# A nanobody at a helix and loop of corrinoid adenosyltransferase

A proline sits in a loop just beyond an acidic helix of our target, a corrinoid adenosyltransferase from Bacteriovoracales. Its ring offers a small, rigid, nonpolar surface among charged neighbours. Here we compare nanobody variants against this site. The structures and outcomes all come from computational prediction, and none is a laboratory measurement.

Target sequence: MAKSKVYTRSGDKGQTGLVGGSRISKGSDLIDLYGEVDELNSHLGVATTLINDKALLEDLHTIQVKLFDLGSNLACEVEKRLQFKLPQLSKQDVDWLEQKIDKLDTELEPLKYFVLPGGSQACAVLHVCRTVCRRVERKMVAHLAVEDTPESSREYINRLSDYFFVLSRYINKVEGKAEIYWVPKKD

Starting nanobody: EVQLLESGGGEVQPGGSLRLSCAASGFTFSSYYFSWYRQAPGKQREWVSVINRGGLTGYAESVKGRFTISRDNAKNTLYLQMSSLRAEDTAVYYCARLLKTYPGRFIDSWGQGTLVTVKP

A model of the two together, with the target as the first chain:
């Protein structure tokens, strides 16, 4: 009879078959997370084909490299990440995103209403990036123990979704497309 | 309670200058972004300027080069220096505190406003 290779034998004898809810991160969870980050990076690749501003493209390329670095860590067993000297995310990468968000945000008026996704094609794709980015964050929280989580990666992914939102608004502005608002109907 | 109290409005000739102040109380001033808005008679309230926590600023195109937003965190005060004033700048000016929500930043509090009149 096949047994899980990750169990020790000490936990199963005669305890009514109840195995505690405790599980370690599995290779299948890491491969799934790698796939999610790869999907996000692929959507970002689509966005880069729709954006012509050279400075923005350099920023998006930087983000794609960091997403690849994150994916490489997720595709690697936790114990081997330092052994292979994989590139690591750092607080400086999060600070970089914050600086980019702050600069874009000063070009935009504050919101009165929530924004619906849409306008230019680039704006729409950046909203897809935003929502997939949020799915990546939820899955990281759900599937990785804190000690298994690559350094700064949760904060980076969280901040990256804010970046995509602010960039989507900026792209609509520079392309002359009106923002689409959700306005609560009154009576 | 959050309070935002504008002052410094008044009458001015075209080409003149005014400095508006917004005194804030009831919260940690340095932790927030602020904006100025204005509302001319019969028009919707429109954005004028924004300043973030670190002092980065943004302006509506109609006021760029003429208006300067600033903040003094030690005095819990937001400022709008207006120069080269024009008749179309006649409005009630409001300060606003911004709350970051996901997604974006939204106005969560308004001042009562101060009237600026640019006379012919």
């Amino acid at each position: 009879m096949a047994k899980s290779k990750v169990y020790t034998r000490s936990g199963d004898k005669g305890q009514t078959g109840l195995v505690g809810g405790s599980r370690i991160s599995k290779g299948s969870d890491l491969i799934d997370l790698y796939g999610e980050v790869d999907e996000l990076n692929s959507h970002l690749g689509v966005a880069t084909t729709l954006i012509n501003d050279k400075a923005l493209l350099e920023d998006l390329h930087t983000i794609q490299v960091k997403l690849f670095d994150l994916g490489s860590n997720l595709a690697c067993e936790v114990e081997k990440r330092l052994q292979f000297k994989l590139p690591q995310l750092s607080k400086q990468d999060v600070d970089w995103l914050e600086q980019k968000i702050d600069k874009l945000d000063t070009e935009l008026e504050p919101l009165k209403y929530f924004v619906l996704p849409g306008g230019s094609q680039a704006c729409a794709v950046l909203h897809v990036c935003r929502t997939v980015c949020r799915r990546v964050e939820r899955k990281m929280v759900a599937h990785l123990a804190v000690e298994d989580t690559p350094e700064s990666s949760r904060e980076y992914i969280n901040r990256l979704s804010d970046y995509f939102f602010v960039l989507s608004r900026y792209i609509n502005k520079v392309e002359g497309k009106a923002e689409i608002y959700w306005v609560p109907k009154k009576d | 309670e959050v309070q935002l109290l504008e002052s410094g409005g008044g009458e001015v000739q075209p080409g003149g200058s005014l400095r508006l102040s917004c005194a804030a109380s009831g919260f940690t001033f340095s932790s927030y972004y602020f904006s100025w808005y204005r509302q001319a008679p019969g028009k919707q309230r429109e954005w004028v300027s924004v300043i973030n926590r670190g002092g980065l600023t943004g302006y509506a195109e109609s006021v760029k080069g003429r208006f300067t937003i600033s903040r003094d965190n030690a005095k819990n005060t937001l400022y709008l220096q207006m120069s080269s004033l024009r008749a179309e700048d006649t409005a009630v000016y409001y300060c606003a505190r911004l709350l970051k929500t996901y997604p974006g930043r939204f106005i969560d509090s308004w001042g009562q406003g101060t009237l600026v009149t640019v006379k012919p």

Residues are numbered sequentially along each chain, not by an antibody scheme. Each variant is made from the best design so far, called the reference, and compared with it.

## CDR3 beside the target's phenylalanines

What does the replacement P103L do in CDR3, the binder's third antigen-binding loop?

Prediction: It is harmless, ranking about level with the reference, which stays. The proline rests against target F114 and F165, while leucine keeps only F114. Binder Y102 also stops packing against target R130, at no apparent cost.

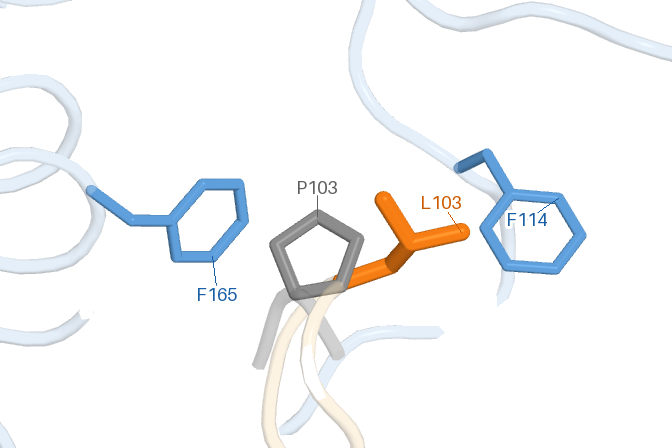
P103L beside target F114 and F165, with the old side chain gray, the new one orange and target residues blue. Dashes in these pictures mark polar contacts in a single prediction; only those that persist from model to model count as bonds in the text.

What about the smaller P103A?

Prediction: The ranking again hardly moves, and proline stays. Alanine keeps target F114 and loses F165, while binder Y102 loses its packing with target R130 and R134. Neither the proline ring nor these lost contacts seem essential.

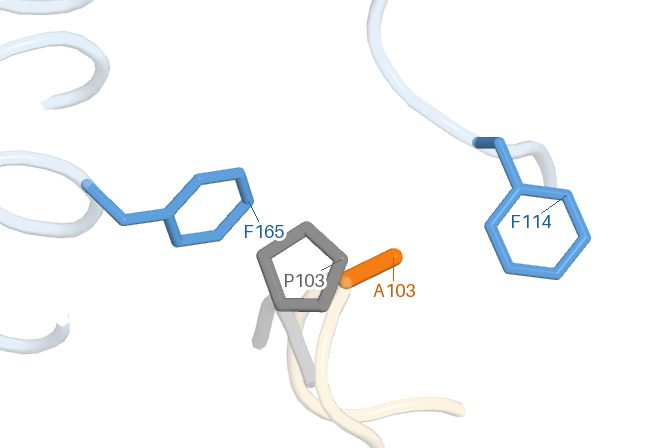
P103A with target F114 and F165.

## CDR1 and CDR2 along the acidic helix

How does G58Y fare in CDR2?

Prediction: It ranks worse. The glycine only grazes target T106, and the variant cannot be placed reliably on the target. There may be too little room for a ring, though no new contacts are available to confirm this.

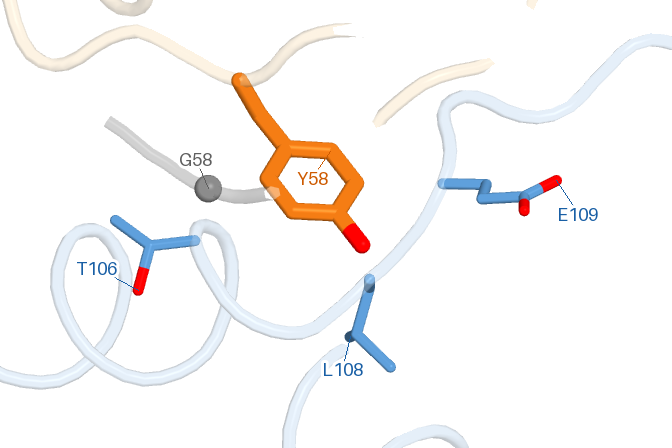
G58Y with target T106, L108 and E109.

What if Y33F in CDR1 accompanies G58Y?

Prediction: The pair is harmful. Binder Y33 lightly brushes target D102 and D105 in the reference, and the variant's position is uncertain. Since G58Y alone also ranks worse, we cannot tell what removing the hydroxyl of Y33 does.

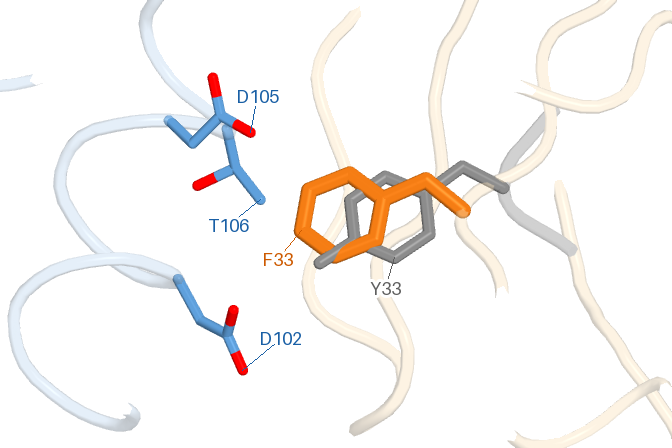
Y33F with target D102, D105 and T106.

## CDR3 where helix meets loop

Does F106Y change the ranking?

Prediction: The effect is neutral, so the reference stands. Binder F106 lies along target L111, K112, Y113 and F114. Tyrosine keeps all but K112, although binder R105 loses its packing against target D105. The loop appears to accept either aromatic ring.

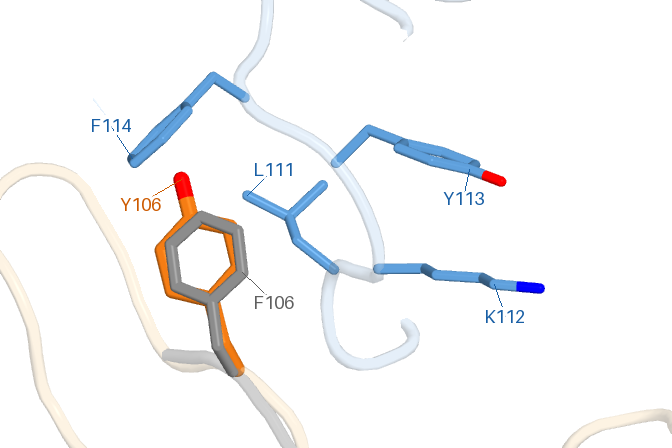
F106Y with target L111, K112, Y113 and F114.

What happens with R105Q?

Prediction: This is a poorer predicted binder. The arginine lies against target D105, forms a salt bridge with it, and shares a backbone hydrogen bond with target L111. The variant has no dependable placement, plausibly because neutral glutamine cannot supply that charge pairing.

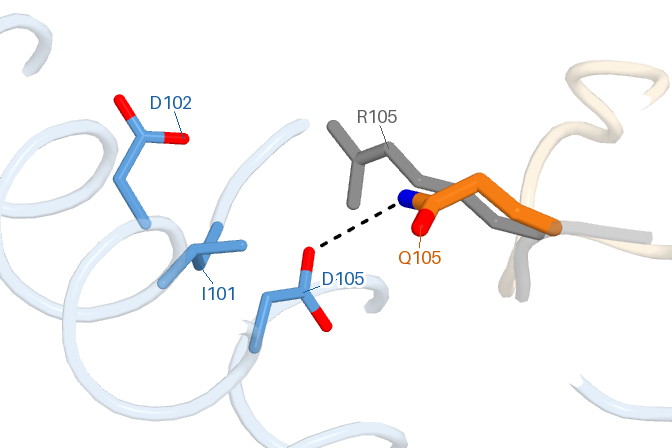
R105Q with target I101, D102 and D105.

How does L98K compare?

Prediction: The effect is negative. Binder L98 sits against P110, the proline in the target's loop, and with lysine no trustworthy complex emerges. A charged amine is probably a poor substitute for leucine beside that nonpolar ring.

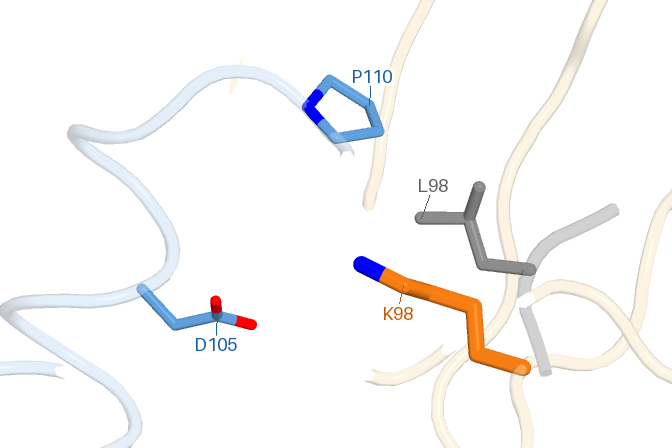
L98K with target D105 and P110.

What do R105Y and F106L do together?

Prediction: The variant ranks worse. It removes both the charge that pairs with target D105 and the ring that covers target L111 through F114. Its docking is unresolved, and the blame cannot be divided between the replacements.

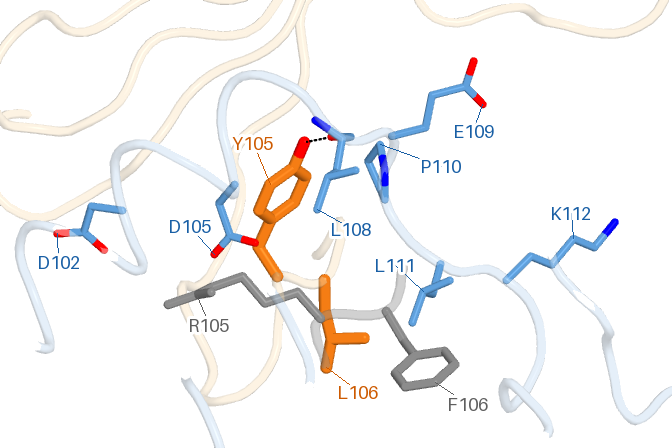
R105Y and F106L with target D102, D105, L108, E109, P110, L111 and K112.

And F106I on its own?

Prediction: It is harmful. Phenylalanine's contacts along the target loop give way to an uncertain arrangement. Because tyrosine is tolerated, the likely requirement is a broad, flat ring, which branched isoleucine lacks despite being hydrophobic.

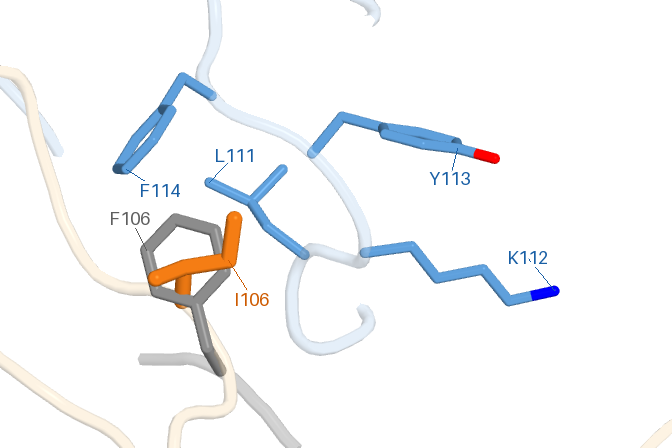
F106I with target L111, K112, Y113 and F114.

## The middle of CDR3

What comes of combining Y102H and P103R?

Prediction: The variant ranks far better and becomes the reference, with both replacements carried forward. Binder Y102 leans on target R130 and R134 and hydrogen-bonds to R130. Histidine instead meets target D162 and hydrogen-bonds to it, a natural pairing of a ring NH with a carboxylate.

Binder R103 keeps the contact with target F114, loses F165 and comes near the like charge of target R130. The new bond to D162 may explain the gain, but neither replacement is tested alone.

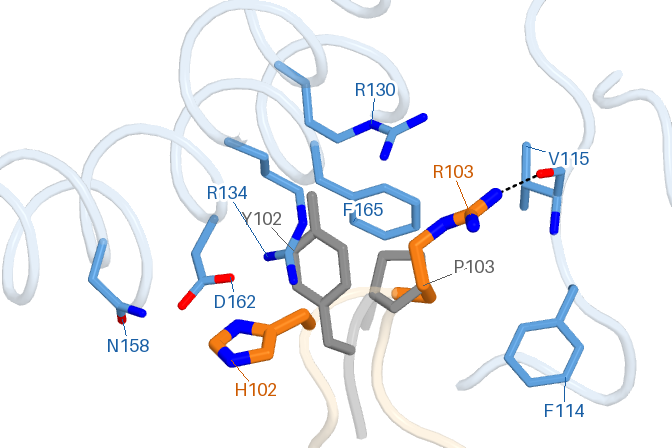
Y102H and P103R with target F114, V115, R130, R134, N158, D162 and F165.

## Around the acidic helix

How does L56S with R105Y fare?

Prediction: The effect is strongly negative. Binder L56 spans target D102 and T106, whereas serine only skims T106. In this reference, binder R105 also hydrogen-bonds to the backbone of target D105 and L108. Tyrosine preserves the hydrogen bonds and adds packing against target P110, but gives up the salt bridge to D105. The lost charge, the lost leucine surface or both could be responsible.

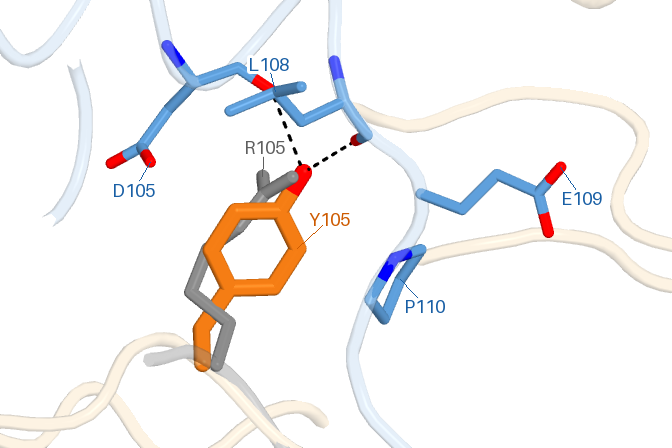
R105Y with target D105, L108, E109 and P110.

What does T57A do in CDR2?

Prediction: It is helpful and joins the reference. Threonine and alanine both make only glancing contact with target T106, and binder R105 now sits near the like charge of target R169. These contacts do not explain the gain.

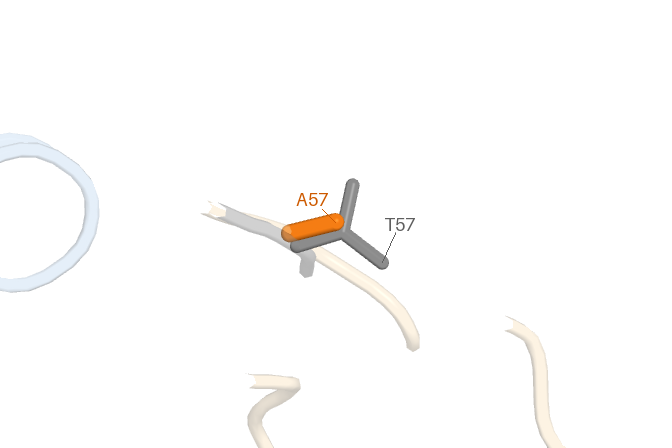
T57A, with no target residue close enough to be drawn.

How about Y33P in CDR1?

Prediction: This is a better predicted binder, and it becomes the reference. Tyrosine's hydrogen bond to target D102 disappears, and proline makes no lasting contact, but binder K100 gains a salt bridge to D102. Removing the bulky ring may let the lysine reach that acid.

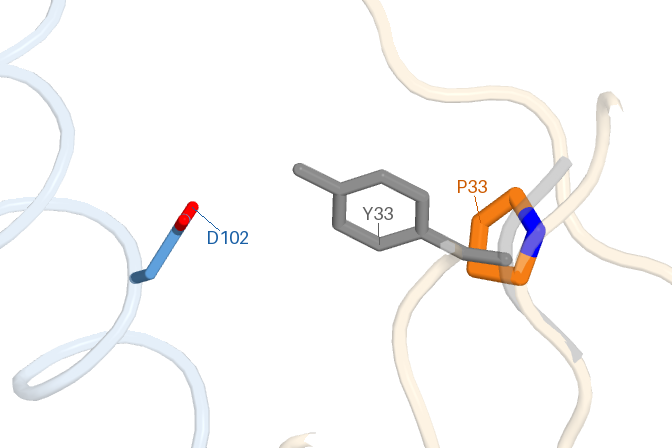
Y33P with target D102.

What follows from N52P in CDR2?

Prediction: It ranks worse. Asparagine scarcely reaches target D102, proline has no consistent contact, and the salt bridge from binder K100 to D102 is lost. Proline's restricted backbone may reshape CDR2 enough to disturb that pairing.

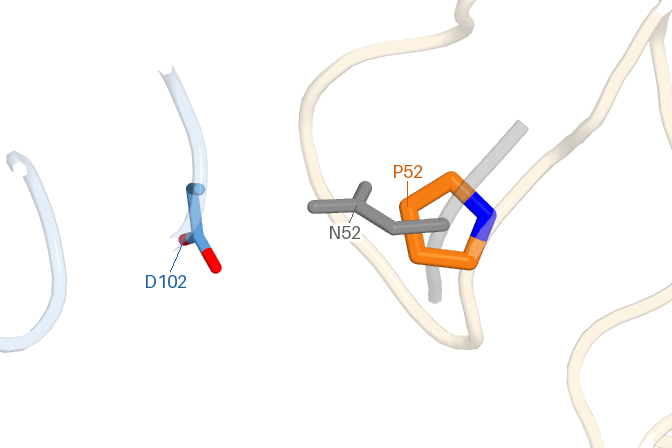
N52P with target D102.

Where does L56Y with R105Y rank?

Prediction: It ranks far worse. Binder Y56 keeps target D102 but loses T106. Binder Y105 adds contact with target P110 and retains the backbone bond to L111, yet loses the salt bridge and the hydrogen bonds to the backbone of target D105 and L108.

Elsewhere, binder K100 gains a salt bridge to target D105, while binder R103 leaves target F114. Every variant lacking R105 ranks worse, which suggests the arginine matters, though Y56 may share the blame here.

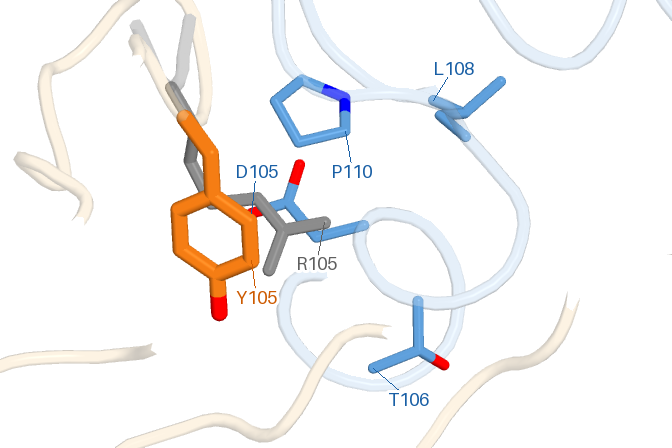
R105Y with target D105, T106, L108 and P110.

## CDR3 facing target L111 and F165

What is the effect of G104K?

Prediction: It is very harmful. Glycine only grazes target L111 and F165, while lysine presses against both. Binder W47 gains contact with target L108, and binder R103 forms a salt bridge with target D162. However, binder H102 loses its hydrogen bond and packing with D162, and binder K100 loses its bridge to target D102. A long side chain here seems to rearrange CDR3 at a cost the new contacts cannot repay.

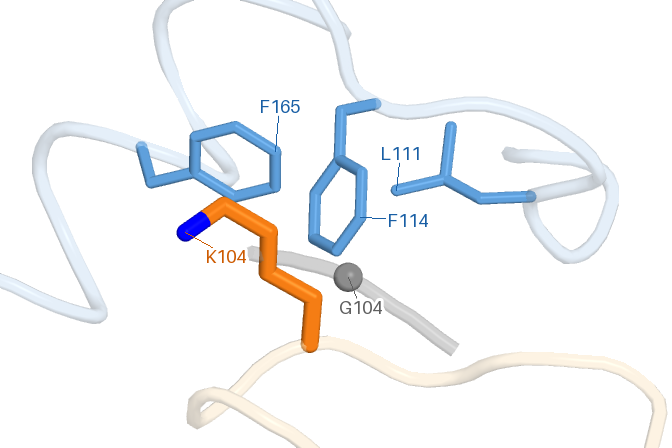
G104K with target L111, F114 and F165.

## What this target wants from a binder

The best design of the series carries Y33P, T57A, Y102H and P103R. It ranks far better than the start, and its interface is predicted with confidence.

Final sequence: EVQLLESGGGEVQPGGSLRLSCAASGFTFSSYPFSWYRQAPGKQREWVSVINRGGLAGYAESVKGRFTISRDNAKNTLYLQMSSLRAEDTAVYYCARLLKTHRGRFIDSWGQGTLVTVKP

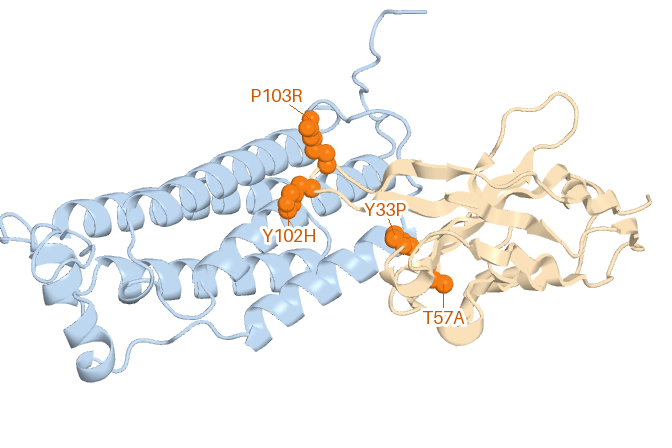
The whole final complex, with the target pale blue, the binder pale orange and side chains that differ from the start as orange spheres.

Along the target's loop, the predictions favor nonpolar cover. Binder L98 and framework residues Y37 and W47 surround target P110, while an aromatic ring at binder position 106, phenylalanine or tyrosine, lies along the following stretch.

At the acidic helix, they favor well-placed positive charges. Binder R105 pairs with target D105 and bonds to the nearby backbone, binder K100 pairs with target D102, and framework K64 pairs with target E107. Binder L56 adds packing against the same helix. Of these charges, only R105 is tested directly.

The predictions also favor binder H102 and R103 together, facing target D162 and F114 respectively, and the compact P33 and A57, which make little contact themselves. They argue against tyrosine at binder position 58, lysine at 98, proline at 52, and losing either the arginine at 105 or the ring at 106. At position 104 they strongly prefer glycine to lysine, even though lysine touches the target more closely.